User: An arginine sits on a loop of my target, beside a strand with exposed valine, histidine and isoleucine side chains. The protein is the heme-degrading monooxygenase HmoA from Paenibacillus, and I have a 64-residue minibinder for that site.

Target: MILEAATLYIKPGAINDFESVFRSAYGIISKMQGYLGHELYKCIENKDEYILLIRWNAIHDRSIGLRHSPEYKEWNALLQPFYDPQPEVKHYIDIPVEGREYEREKRMNKDE

Starting binder: SAEEAKQAYLRRLRRAAARLKGEIKYLREHGTDIVDEAIVLDIIDYKQGQLADTYGKIREAEAA

Computed backbone of the complex, before any changes:
């Protein structure tokens, strides 16, 4: 499982429109191959900043690059106009920790 | 001033480009130490797209 973490910087005055458009885009991202879920968090220290966490399944199901999928292009077209600057994105794998990793994987397979 | 703002913007873009280049280089050399090659290549493809977007913005700003 791959965690994609994107720090988003939203243009001044566009916050309410961004949040509304983001909620409406669920149907796009949830159809993407390998999608397991996402969460959006608003930064307390900076009102124009968010972190978007997207969980992806194994990459072998991605016969084409993420950026080339029709769903990604649609998702990007809806959200890209709100960003300034472009998002900072990194990709993470989970590291096994005592008990927690086992419980997370078990829940992911049944109810996420 | 407008020139100072332009140079600050260019500095930010160049820093972002340098970071992306470093990440791509690291992934090519060491990424398979962590994850399968297919995952590494997909992440590289994603970051190459961001790098191309960043270079486009630098060229646009230099021409303005």
């Amino acid at each position: 499982m791959i965690l994609e973490a994107a720090t988003l910087y939203i243009k001044p005055g566009a916050i309410n429109d961004f949040e509304s458009v983001f909620r409406s885009a669920y149907g796009i991202i949830s159809k993407m191959q390998g999608y397991l879920g996402h969460e959006l968090y608003k930064c307390i220290e900076n009102k124009d900043e968010y972190i978007l966490l997207i969980r992806w399944n194994a990459i072998h199901d991605r016969s084409i690059g993420l950026r080339h999928s029709p769903e990604y292009k649609e998702w990007n077209a809806l959200l890209q106009p709100f960003y300034d600057p472009q998002p900072e994105v990194k990709h993470y794998i989970d590291i096994p920790v005592e008990g927690r990793e086992y419980e997370r994987e078990k829940r992911m397979n049944k109810d996420e | 001033s407008a020139e100072e703002a332009k140079q600050a913007y260019l500095r930010r873009l160049r820093r972002a480009a340098a970071r992306l280049k470093g990440e791509i280089k690291y992934l090519r050399e060491h990424g398979t130490d962590i994850v399968d090659e297919a995952i590494v290549l997909d992440i590289i493809d994603y970051k190459q797209g961001q790098l191309a977007d960043t270079y486009g913005k630098i060229r646009e700003a230099e021409a303005a």

How does the binder sit there?

Expert: Its second helix runs past that arginine, target Arg67, and along the strand carrying Val89 and His91, while the end of its first helix meets target Ile93. All structures and binding effects here are computed, and none has been tested experimentally.

User: If we introduce Tyr46Asp/Gly49Ala into the binder, should we expect it to improve?

Expert: No, expect no meaningful change. Tyr46, in the second helix, lies against target Arg67, Tyr72, Val89 and His91, whereas aspartate only grazes Tyr72. Ala49 loses glycine's faint contact with Arg67. Binder Arg12 gains contact with target Pro85, but the contacts hardly explain why losing the ring costs so little. The starting sequence remains the working design.

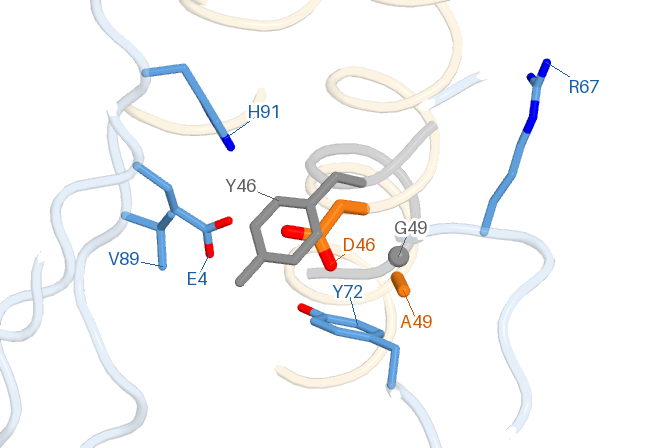
Tyr46Asp/Gly49Ala near target Arg67, Tyr72, Val89 and His91, with old side chains gray, new ones orange and target residues blue. Throughout, dashed lines are the polar contacts of just the one model drawn; some don't hold up in repeat predictions, and the text doesn't count them.

User: Estimate whether Tyr46Trp/Lys57Phe improves, impairs or maintains binding.

Expert: It likely improves binding, and this becomes the working design. Trp46 rests on target Arg67 and Val89, giving up Tyr72 and His91. Further along the helix, Phe57 lies against target Gln86, which lysine only brushed. Broad rings can cover arginine and glutamine side chains well, though either substitution could be responsible.

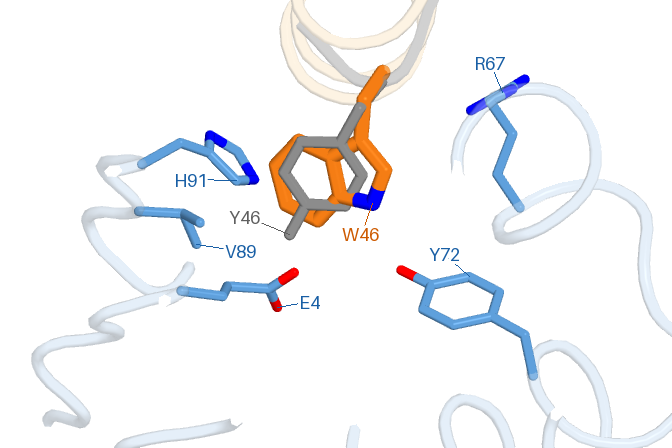
Tyr46Trp among target Arg67, Tyr72, Val89 and His91.

User: Explain how Lys47Asn/Gly49His changes binding.

Expert: It is predicted to erode binding. Lys47 hydrogen-bonds to the backbone of target Val89, which the shorter asparagine apparently cannot reach. His49 gains contacts with target Arg67 and His68, but the binder shifts, losing its Ile34 contact with target Ile93 and its Gln50 bond to the target Pro87 backbone.

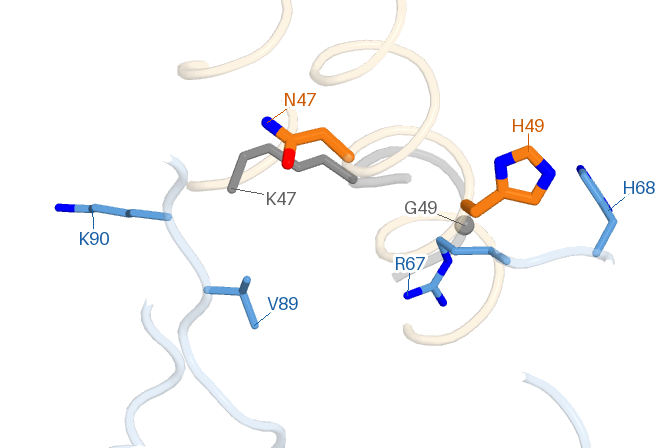
Lys47Asn/Gly49His with target Arg67, His68, Val89 and Lys90.

User: Does Ile39His/Phe57Arg leave affinity intact?

Expert: No, predicted affinity drops sharply. Ile39, early in the second helix, lightly touches target Ile2, and Phe57 covers target Gln86. Making both positions more polar may remove hydrophobic support at both ends of the helix. The variant cannot be placed reliably on the target, so there are no new contacts to interpret.

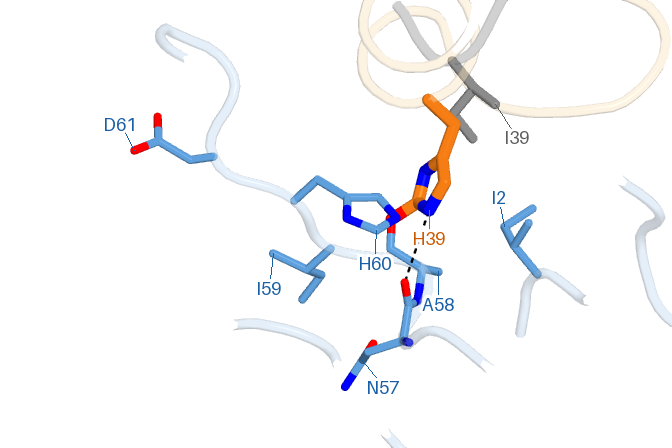
Ile39His near target Ile2, Ile59 and Asp61.

User: Does Ile39Phe/Gly49Asp reduce binding?

Expert: Yes, it is predicted to reduce it. Phe39 makes fuller contact with target Ile2, Asp49 forms a salt bridge with target Arg67, and binder Asp45 gains a hydrogen bond to target His68. These gains do not explain the decline, although an exposed salt bridge often repays little of the cost of displacing water.

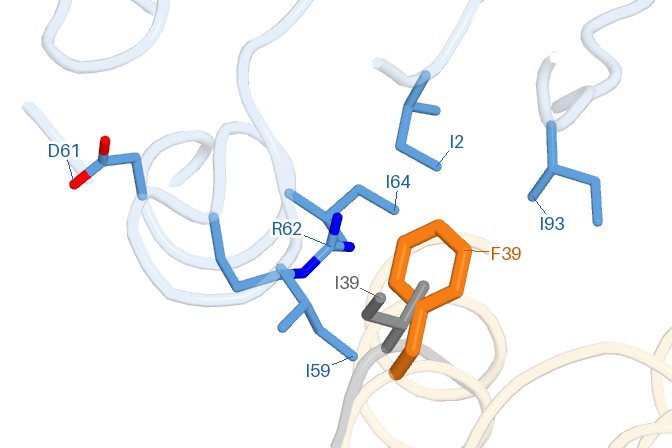
Ile39Phe near target Ile2, Ile59, Ile64 and Ile93.

User: With Asp42Gly/Asp45Ser, should we expect an improvement?

Expert: No, expect about the same binding, so the working design stands. Gly42 gives up a hydrogen bond to target Ser63 and only skims that loop. Position 45 grazes target Arg67 and His68 with either side chain, and binder Phe57 loses contact with target Gln86. Neither aspartate appears essential here.

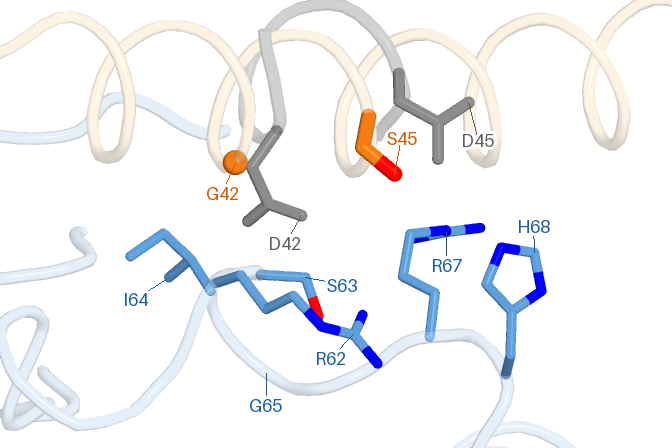
Asp42Gly/Asp45Ser beside the target loop from Arg62 to His68.

User: Would Lys47Ala/Gln50Asn improve, impair or maintain binding?

Expert: It likely impairs it. Lys47 and Gln50 hydrogen-bond to the target backbone at Val89 and Pro87, respectively. Alanine makes no lasting contact, and asparagine bonds to target Arg67 instead. Binder Asp42 and Trp46 gain contacts with target Arg62 and His91, but these seem a poor exchange for two backbone anchors.

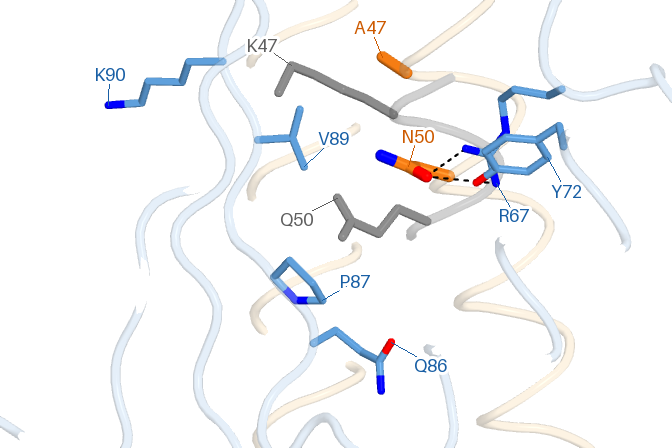
Lys47Ala/Gln50Asn with target Arg67, Pro87 and Val89.

User: How does Ala16Ser/Asp33Glu change binding?

Expert: It boosts predicted binding and is carried forward. Both positions are in the first helix, and neither had a steady target contact. Ser16 now just reaches target Gln86, while Glu33 still has none. The contacts explain little, though glutamate generally suits a helix better than aspartate.

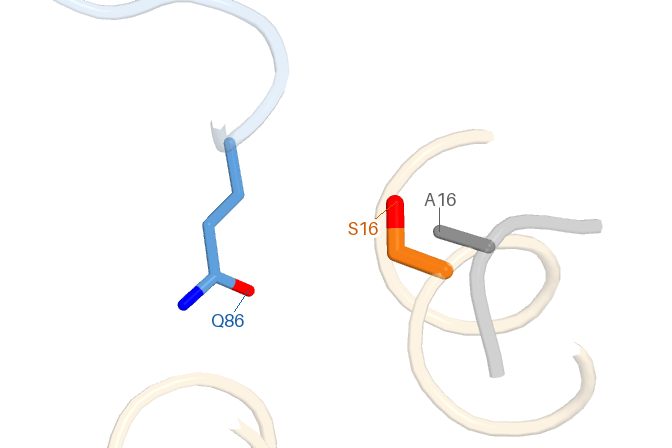
Ala16Ser beside target Gln86.

User: Is affinity intact after Leu20His/Trp46Tyr?

Expert: No, expected affinity drops. Tyr46 regains target Tyr72 and His91 alongside Arg67 and Val89, but binder Gln50 loses its bond to the target Pro87 backbone. Position 20, in the first helix, stays clear of the target, so histidine there might act through the binder's own fold. Touching more residues does not guarantee a better design.

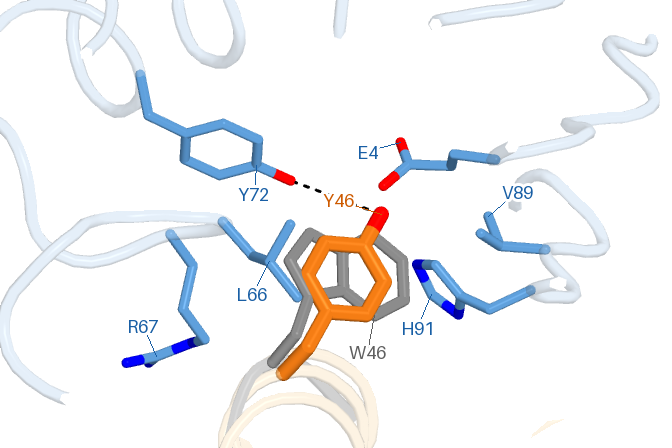
Trp46Tyr among target Arg67, Tyr72, Val89 and His91.

User: Does Arg12Tyr/Asp42Val reduce binding?

Expert: Yes, the prediction is weaker binding. Arg12, in the first helix, forms a salt bridge with target Asp84 and leans on Pro85. Tyrosine keeps Pro85 and bonds to the target Gln86 backbone, but cannot supply the charge. Val42 sits closer against the loop, at target Ser63 and Ile64. Meanwhile binder Tyr9, Arg19 and Gln50 lose their contacts with target Asp84, Glu88 and Pro87, respectively.

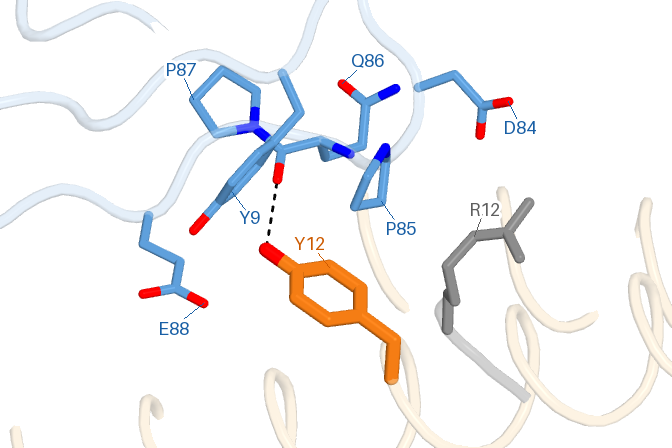
Arg12Tyr near target Asp84, Pro85, Gln86 and Glu88.

User: If we introduce Thr54Ile/Glu62Leu, should the binder improve?

Expert: Yes, improvement is expected, and the working design takes both. Thr54 only brushes target Gln86, whereas the larger, nonpolar isoleucine settles against it beside binder Phe57. Position 62, near the helix end, is off the interface either way, and binder Asp42 gains contact with target Arg62. Better coverage of Gln86 is a plausible cause, though not an isolated one.

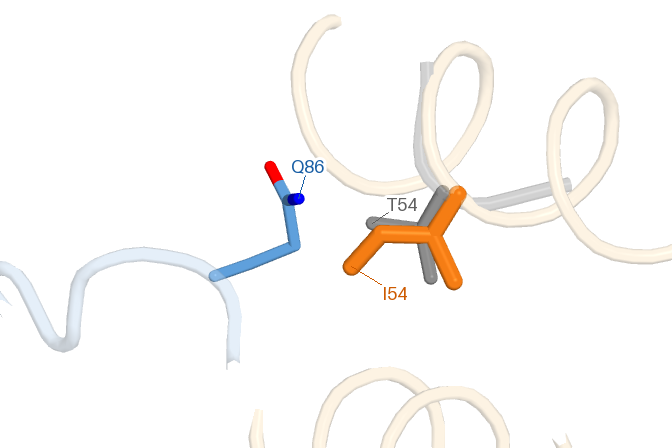
Thr54Ile beside target Gln86.

User: Estimate the effect of Trp46Phe/Gln50Met/Phe57Glu.

Expert: It likely impairs binding. Phe46 keeps target Arg67 and Val89 and adds Leu66 and His91. Met50 touches target Val89 but cannot replace glutamine's hydrogen bond to the Pro87 backbone. Glu57 hydrogen-bonds to target Gln80 and Gln86, which phenylalanine had covered. Those exposed bonds may be worth less than the ring, but the three effects cannot be separated.

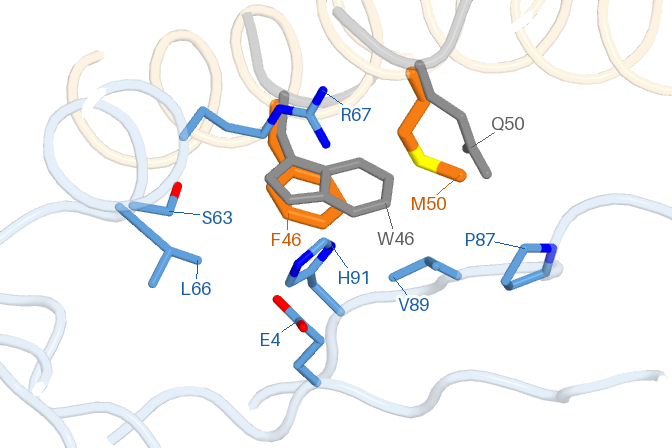
Trp46Phe/Gln50Met with target Leu66, Arg67, Pro87, Val89 and His91.

User: Briefly, what does Ile34Val/Gln50Tyr/Ala61Thr do to binding?

Expert: It is predicted to boost binding and becomes the working design. Tyr50 preserves the hydrogen bond to the target Pro87 backbone while laying a ring against Arg67, a combination that may account for the gain. Val34 still meets target Ile93, Thr61 stays off the interface, and binder Trp46 gains contact with target Ile64.

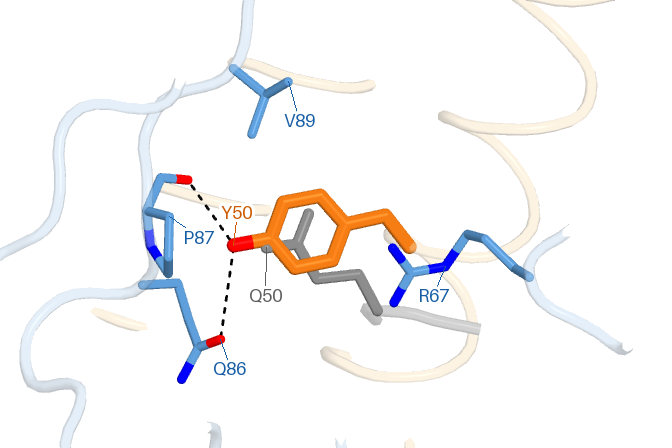
Gln50Tyr with target Arg67, Gln86, Pro87 and Val89.

User: Does Trp46Phe/Phe57Glu leave affinity intact?

Expert: No, predicted affinity falls steeply. Phe46 keeps target Arg67 and Val89 but trades Ile64 for Tyr72 and His91. Glu57 leaves target Gln80 and Gln86 without even the hydrogen bonds it made earlier. Both variants containing this pair decline, suggesting that at least one of Trp46 and Phe57 matters.

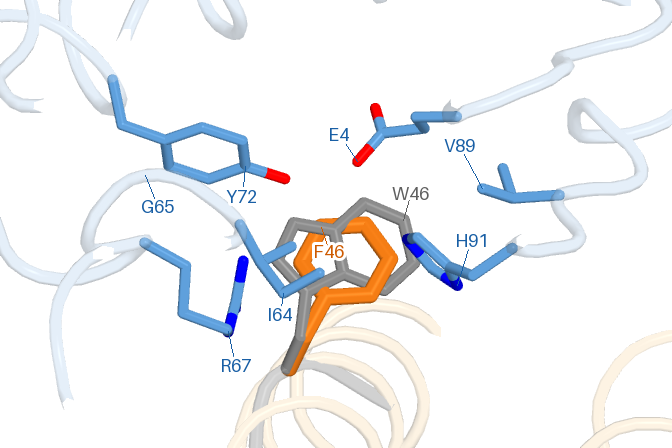
Trp46Phe among target Ile64, Arg67, Tyr72, Val89 and His91.

User: Does Arg12Glu/Asp45Glu/Ile54Val reduce binding?

Expert: Yes, a reduction is expected. Glu12 still touches target Pro85 but replaces the salt bridge to Asp84 with a like charge. The shorter Val54 falls away from target Gln86, and Glu45 loses a faint contact with target Arg62. The first two losses look the likelier causes.

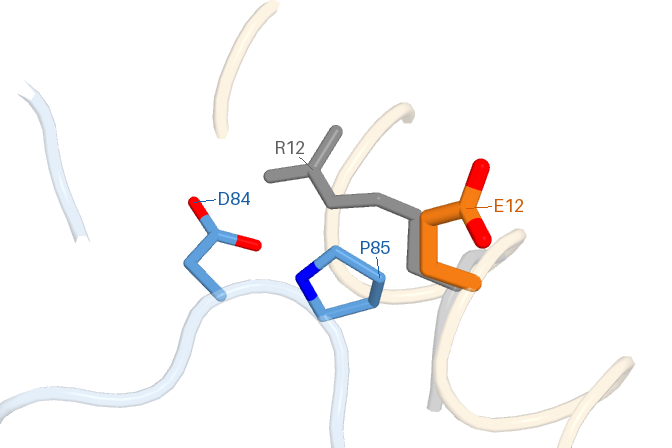
Arg12Glu beside target Asp84 and Pro85.

User: Should we expect Arg12Tyr/Asp53Ser to improve the binder?

Expert: No, expect a large decline. Two salt bridges disappear, from binder Arg12 to target Asp84 and from binder Asp53 to target Arg67. Tyr12 holds target Pro85 and the Gln86 backbone, but Ser53 finds no partner. The binder shifts, picking up target Ala58 and His91 while its Tyr9, Arg19 and Asp42 lose target Asp84, Glu88 and Ser63.

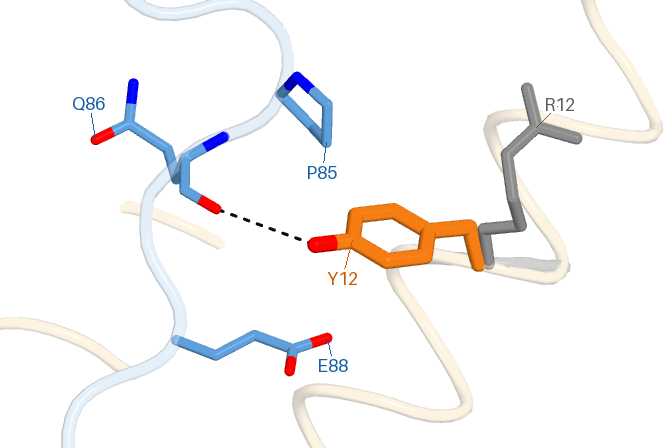
Arg12Tyr near target Pro85, Gln86 and Glu88, with the old binder laid onto the new pose.

User: Does Arg12Tyr/Glu23Gln improve, impair or maintain binding?

Expert: It likely impairs it severely. Position 23, in the first helix, grazes target Val89 either way. Tyr12 touches target Pro85 and hydrogen-bonds to Gln86 and Glu88, and other contacts appear elsewhere. Yet the salt bridge to target Asp84 is gone, and binder Tyr9 and Arg19 again lose target Asp84 and Glu88. That pattern accompanies every Arg12Tyr variant, suggesting that arginine helps seat the first helix.

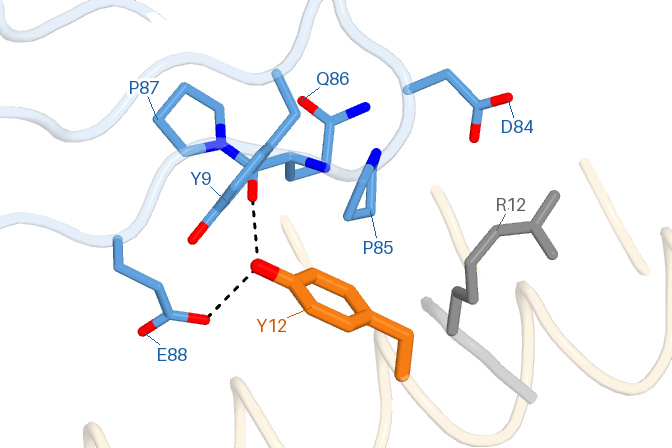
Arg12Tyr with target Asp84, Pro85, Gln86 and Glu88.

User: Which design comes out best overall?

Expert: The one carrying Ala16Ser/Asp33Glu/Ile34Val/Tyr46Trp/Gln50Tyr/Thr54Ile/Lys57Phe/Ala61Thr/Glu62Leu. It is predicted to bind far better than the start, with a confidently modeled interface.

Final binder: SAEEAKQAYLRRLRRSAARLKGEIKYLREHGTEVVDEAIVLDIIDWKQGYLADIYGFIRETLAA

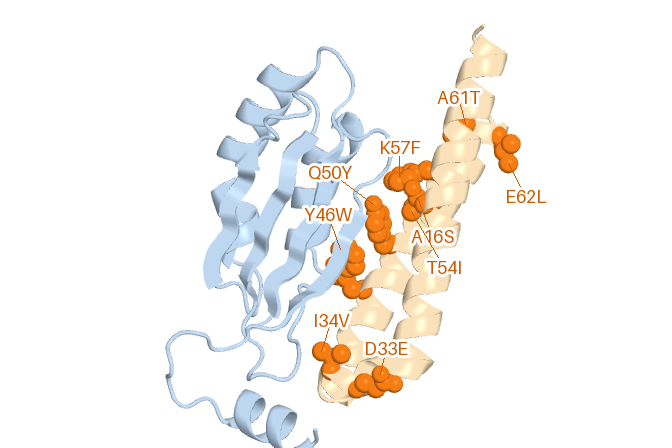
The final complex, with the target pale blue, the binder pale orange and side chains that differ from the start as orange spheres.

User: What does this target want from a binder?

Expert: The predictions favor surrounding target Arg67 with binder Trp46 and Tyr50, plus an acidic partner at 53. They favor long side chains that hydrogen-bond to the target backbone, Lys47 to Val89 and Tyr50 to Pro87, and nonpolar cover for target Gln86 from Ile54 and Phe57. On the first helix, they favor positive Arg12 and Arg19 facing target Asp84 and Glu88, with Tyr9 alongside. Aliphatic binder residues at 34, 35, 39 and 43 complete the modeled interface against target Ile93, Ile2 and His91.

They disfavor variants that replace Arg12, shorten Lys47, put a charge at 57, give up the backbone bond from 50, or place histidine or phenylalanine at 39. Binder positions 42 and 45 look more tolerant. Because substitutions always come in groups, these preferences are inferences about individual residues.